# Designing a minibinder against a DUF2141 domain-containing protein

The target is a DUF2141 domain-containing protein from Flavobacteriaceae.

Target sequence: MKNQVFILMLILGCGFVKAQETEGATIKMEITNIENAEGQMLIGLYDSEGNWLNKTFKGIFGKIKNGRCTAEFNNVSDGTYAISVFHDENNNGELDTNFMGIPKEDTGASNNAPANFGPPEWEDAKFEVKGKTIKQTIKL

Starting binder: KKKYYYYYYYYIYLKLLLILNGGSEEAKKKLEEFKQKLKRFKNAFSKENFAEAQKRNEEEQQQQ

All structures here are predicted, and every change in binding comes from a computational model's assessment of them, not from measurement.

## Helix 1 and the target's loops, helix 3 and its strands

The first variant combines Y4->F and F50->L in the binder. Y4, on helix 1, packs against target I102, P103 and E105 and hydrogen-bonds to E105 and T107. F50, on helix 3, lies against target L42, I43, T56 and G59 to F61. Predicted binding is weaker than for the starting design, which remains the incumbent, the best design so far. The variant cannot be placed reliably on the target. Losing either the tyrosine hydroxyl or the broad phenylalanine ring could be responsible.

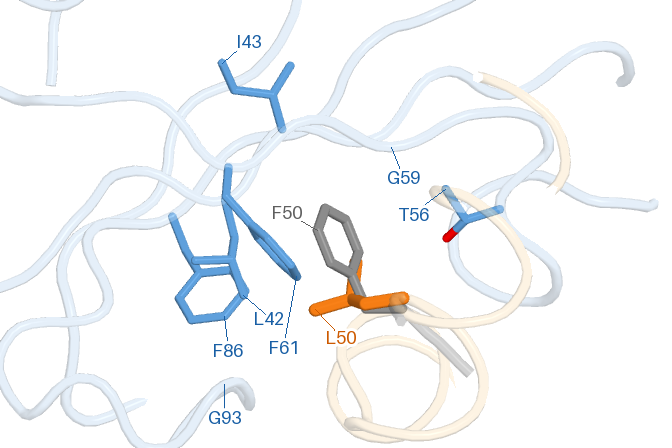
F50->L near target L42, I43 and F61, with the old side chain gray, the new one orange and target residues blue. Only one of the repeated predictions is pictured each time, with dashes for its possible hydrogen bonds; the text counts only contacts that most of the models share.

I12->H replaces a helix 1 residue with no lasting target contact. The substitution is predicted to be helpful and joins the incumbent. Histidine makes no lasting contact either. A hydrogen bond to target N98 passes from binder Y8 to Y4, and binder Y7 loses one to target G118, but these shifts do not explain the gain.

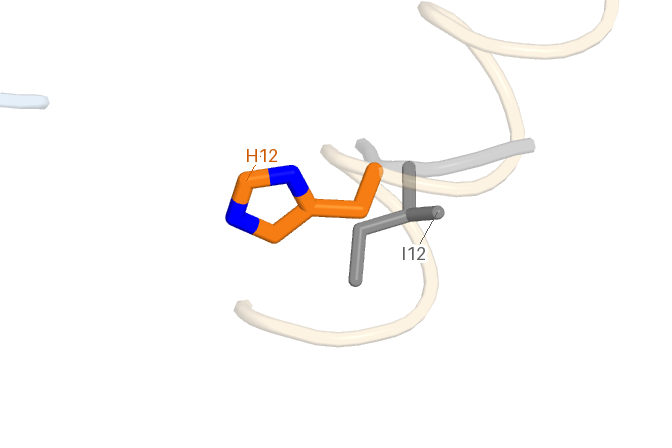
I12->H, with no target residue near enough to draw.

Y10->F and Y11->T alter two helix 1 tyrosines that rest on target F117 and M100, respectively. The pair is predicted to be harmful. Phenylalanine keeps the F117 contact, but threonine only grazes target M100 and I102, and binder Y8 also leaves M100. Poorer coverage of this nonpolar loop is a plausible cause, though neither substitution is tested alone.

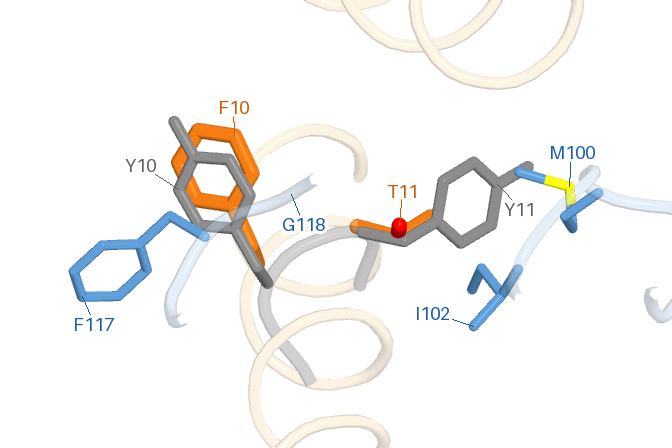
Y10->F and Y11->T beside target M100, I102 and F117.

Next come F34->L and F50->S. Binder F34, on helix 2, touches target G118, while F50 covers the strand patch around target L42 and F61. Predicted binding is much weaker, and no dependable bound arrangement emerges. Serine is too small and polar to cover such a patch. Both variants that shrink F50 lose ground, which suggests the ring matters, although each carries a second substitution.

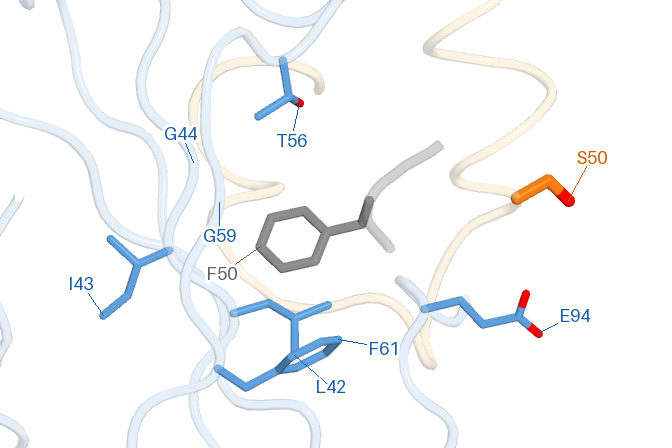
F50->S near target L42, I43 and F61, with the variant overlaid on the earlier design's pose.

## The N-terminus and helix 2

K1->S comes with F41->Q. Binder K1 forms salt bridges with target E35 and E89 and touches D106. F41, on helix 2, packs against target L53, L95, P103, T107 and P119, and its backbone hydrogen-bonds to that of L53. Together they are predicted to be advantageous, and both are kept. Serine merely brushes D106, while glutamine preserves the backbone bond and sits against target F86 and P119. Binder Y4 gains contacts with target P103 and E105, so the neighbours may settle better without the bulky ring. The credit cannot be divided between the two substitutions.

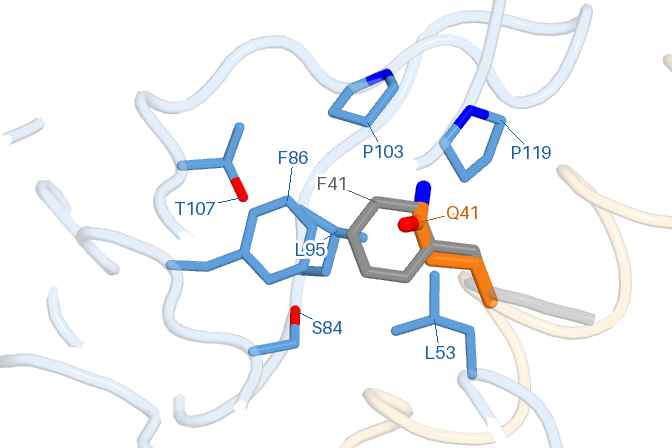
F41->Q among target L53, F86, L95, P103 and P119.

## Helix 3 along the strands

E60->L removes a binder glutamate that packs against target K58 and forms a salt bridge with it. It is predicted to be harmless but brings no gain, so the incumbent stands. Leucine still touches K58. The charge pair may be worth little, as is common where water competes for both partners.

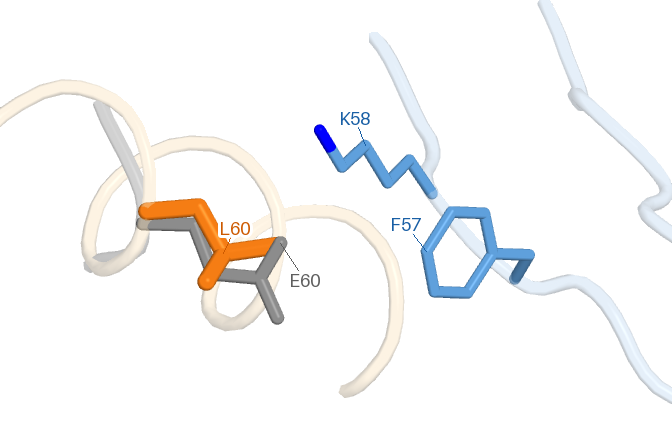
E60->L beside target F57 and K58.

F50->Y and Q54->V change consecutive turns of helix 3. Binder F50 contacts target L42, I43 and G59 to F61, and Q54 contacts G59 and F61. Predicted binding is about the same, and the pair is not adopted. Tyrosine keeps the ring's packing and adds hydrogen bonds to the backbone of target I43 and I60, while valine adds contact with I60. The site seems to accept either aromatic ring, but extra contacts need not mean a net gain.

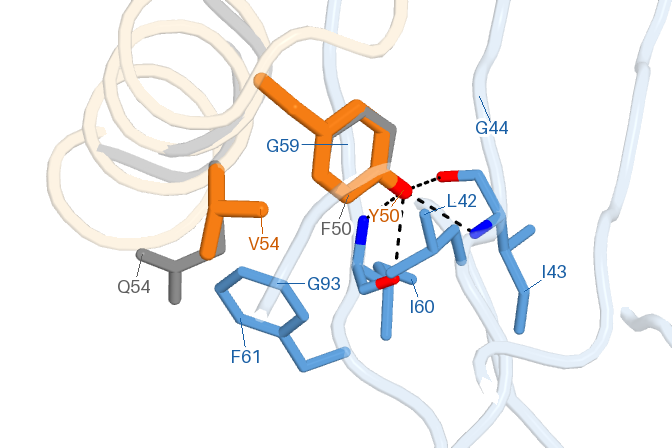
F50->Y and Q54->V against target L42, I43 and G59 to F61.

R56->K swaps a binder arginine that hydrogen-bonds to the backbone of target T56 and F57. This is predicted to be tolerated, leaving the incumbent unchanged. Lysine simply rests against F57, so the arginine's bonds appear dispensable.

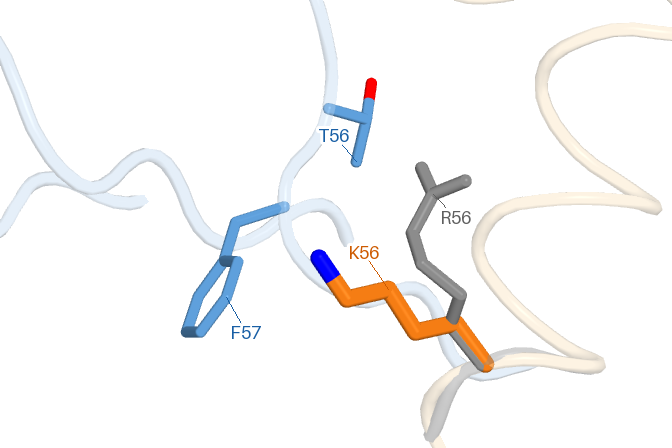
R56->K beside target T56 and F57.

## Contacts across the three helices

K37->R and A44->L both fall on helix 2. Binder K37 touches target P119 and forms a salt bridge with E121, and A44 sits against target N54. The combination is predicted to be highly damaging, and the model finds no convincing placement for it. Arginine keeps the positive charge, so crowding by leucine is the more natural suspect, though this variant cannot separate them.

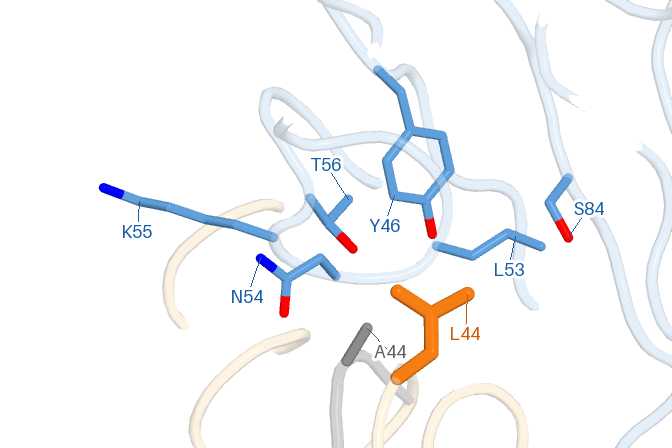
A44->L near target Y46, L53, N54 and T56.

Y6->G is paired with Q54->V. Binder Y6, on helix 1, lies against target N116 and F117, and Q54 against G59 and F61. Predicted binding is stronger, and this variant becomes the incumbent. Glycine all but leaves the loop, while binder Y7 picks up target P103 and F117. Valine again reaches target I60. Removing one ring may let its neighbour fit better, and valine suits a nonpolar strand surface, but neither effect is isolated.

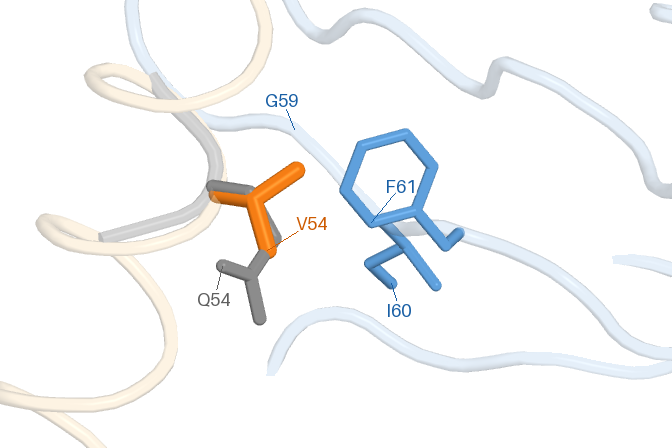
Q54->V against target G59, I60 and F61.

K47->P changes a residue early in helix 3 that packs against target E94 and hydrogen-bonds to it through its own backbone. The substitution is predicted to be harmful. Proline keeps the packing but not the bond, and binder K42 loses its hydrogen bond to target T97. Proline has no backbone NH to donate and no charge to complement a glutamate, either of which could account for the cost.

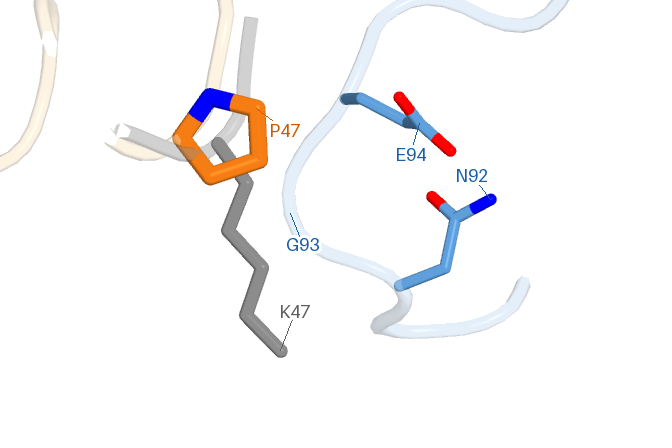
K47->P beside target N92, G93 and E94.

Y7->Q replaces the helix 1 ring that spans target I102, P103 and F117 to P119 and hydrogen-bonds to the G118 backbone. Predicted binding is weaker. The new residue hydrogen-bonds to the backbone of target A115, N116 and G118, yet packs only against G118. Added polar bonds apparently cannot replace an aromatic face between two largely nonpolar loops.

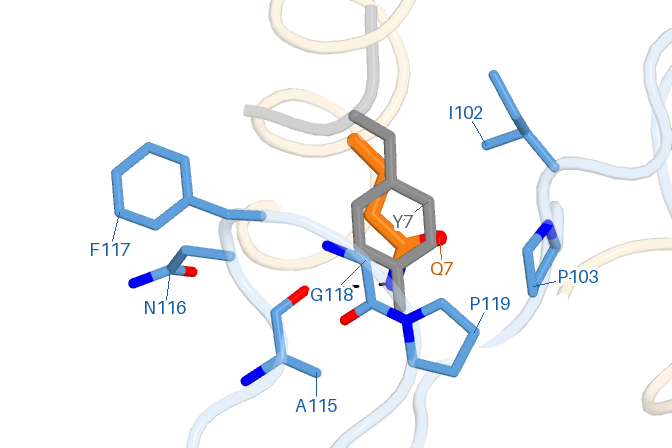
Y7->Q among target I102, P103 and A115 to P119.

The following variant combines Y7->Q with N57->Q. Binder Y7 again starts between the two loops, and N57, on helix 3, touches target K58 and F73. This time predicted binding is far weaker than the incumbent's. Q7 makes the same hydrogen bonds as before, while Q57 trades target K58 for I60. The larger loss suggests that N57->Q adds a cost in this setting, though the contacts do not show why.

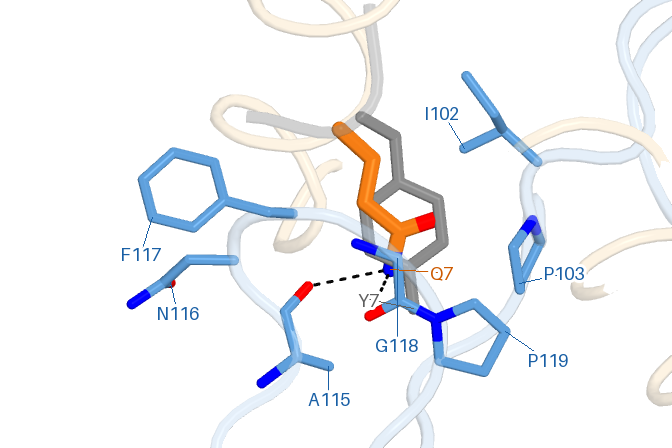
Y7->Q near target I102, P103, N116 and G118.

A44->W accompanies R56->L. Binder A44 touches target N54 and makes a backbone hydrogen bond to T56, and R56 bonds to the backbone of target T56 and F57. The result is predicted to be severely damaging. Tryptophan reaches target Y46 and L53, but the bond from position 44 to T56 disappears, as does the one between binder Q41 and target L53. L56 has no persistent contact. Since lysine also gave up the arginine's bonds at no apparent cost, the likelier problem is tryptophan wedging helix 2 away.

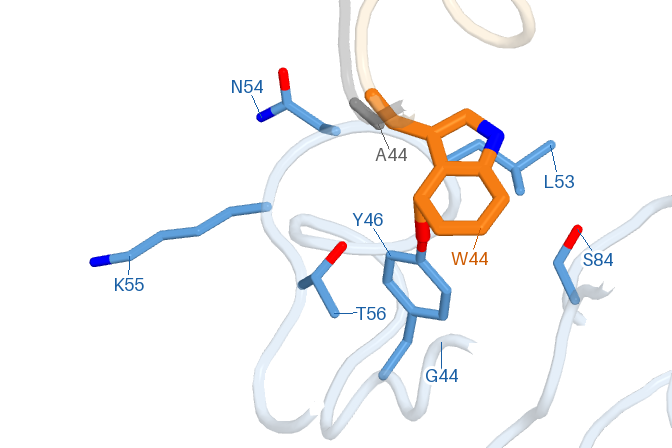
A44->W among target Y46 and L53 to T56.

## Helices 1 and 2 against the loops

K3->L removes a helix 1 lysine that hydrogen-bonds to the backbone of target T107. Predicted binding hardly changes, and the incumbent stays. Leucine finds no steady partner, while binder K2 gains a backbone hydrogen bond to target D106. The original bond seems minor or easily replaced.

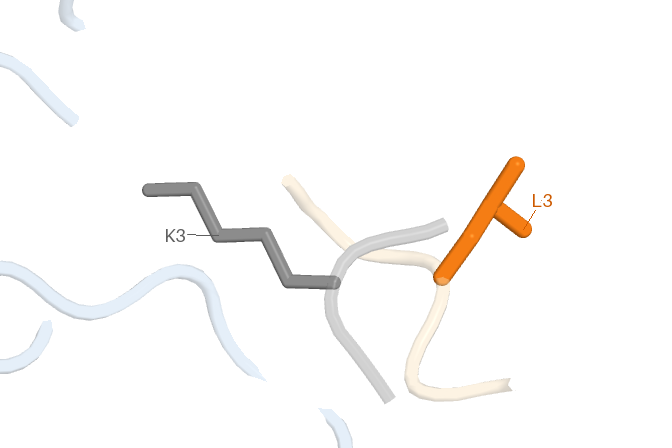
K3->L, with the old binder overlaid on the new pose and no target residue near enough to draw.

A44->I enlarges the binder alanine that sits against target N54 and bonds to T56, this time as a lone substitution. It is predicted to be damaging. Like tryptophan, isoleucine adds contact with target Y46 and L53 but loses the T56 bond, and binder Q41 again loses both its bond to L53 and its packing on F86. All three larger residues tried here appear in poorer variants, so a small side chain probably lets the backbones approach closely.

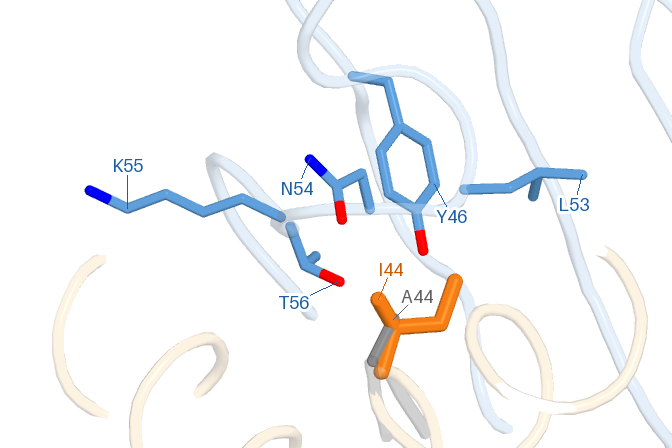
A44->I beside target Y46 and L53 to T56.

K37->Y exchanges the binder lysine whose remaining contact is the salt bridge to target E121. Predicted binding comes out weaker. Tyrosine packs against target L53 and P119 and hydrogen-bonds to the P120 backbone, but evidently gains too little. The lost charge pair may matter. So may side-chain shape, since the earlier variant with arginine also fared poorly, albeit alongside A44->L.

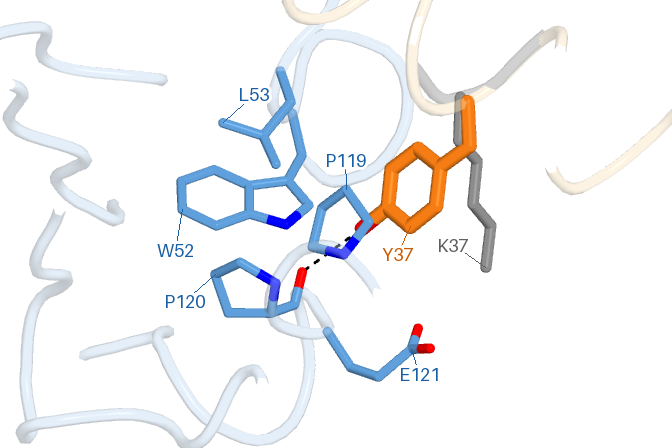
K37->Y near target L53 and P119 to E121.

## The edge of the interface at N54 and F73

R40->H and N57->H introduce histidines into helices 2 and 3. Binder R40 touches target N54, and N57 touches K58 and F73. The pair is predicted to be tolerated, with no gain, and is not kept. H40 stays against N54, while H57 contacts target I60 and F73. Glutamine at 57 had those same partners, so losing K58 is unlikely by itself to explain that earlier result.

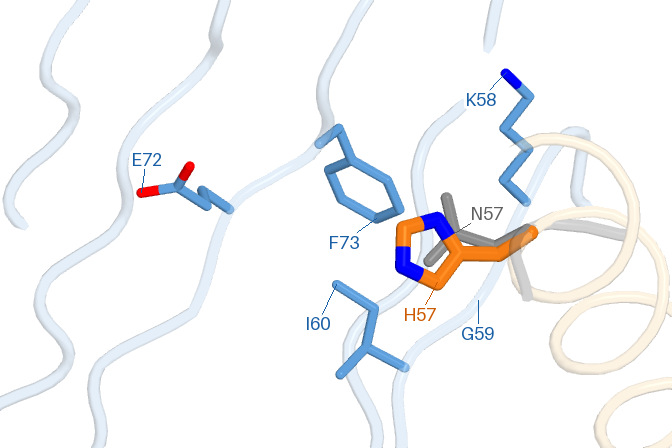
N57->H near target K58, I60 and F73.

## What this target wants from a binder

The best design carries K1->S, Y6->G, I12->H, F41->Q and Q54->V. Its predicted binding is much stronger than the starting design's, and its interface is modelled with confidence.

Final binder: SKKYYGYYYYYHYLKLLLILNGGSEEAKKKLEEFKQKLKRQKNAFSKENFAEAVKRNEEEQQQQ

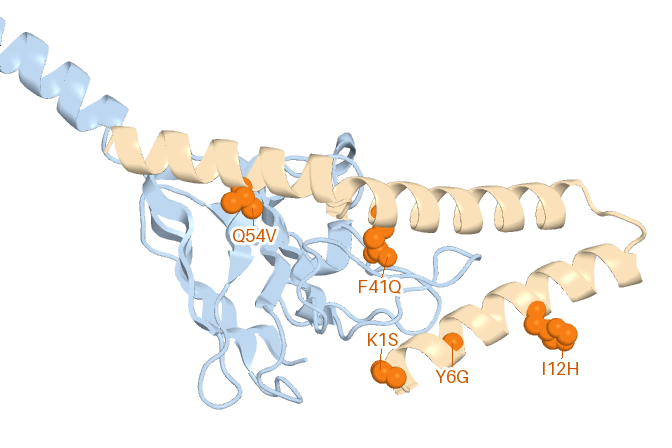
The final complex, with the target pale blue, the binder pale orange and side chains that differ from the start shown as orange spheres.

On helix 1, the predictions favor an aromatic ring at binder position 7, bridging target I102 and P103 and the F117 to P119 loop. Paired substitutions give more tentative support to keeping binder Y4 by target P103 and Y11 over M100. Bulk at position 6 appears unnecessary.

On helix 2, they favor alanine at 44 and lysine at 37, opposite target E121. Glutamine serves at 41, where the backbone bonds to target L53. Binder F45 packs against target L42, Y46, F86 and L95 and looks central, but is never varied.

On helix 3, they favor phenylalanine or tyrosine at 50 over the target's nonpolar strand patch, with valine fitting beside it at 54. Binder positions 3, 40, 56 and 60 each accept at least one alternative.

The modelled results argue against enlarging position 44, placing proline at 47, shrinking the ring at 50, or trading the packing of Y7 for extra hydrogen bonds.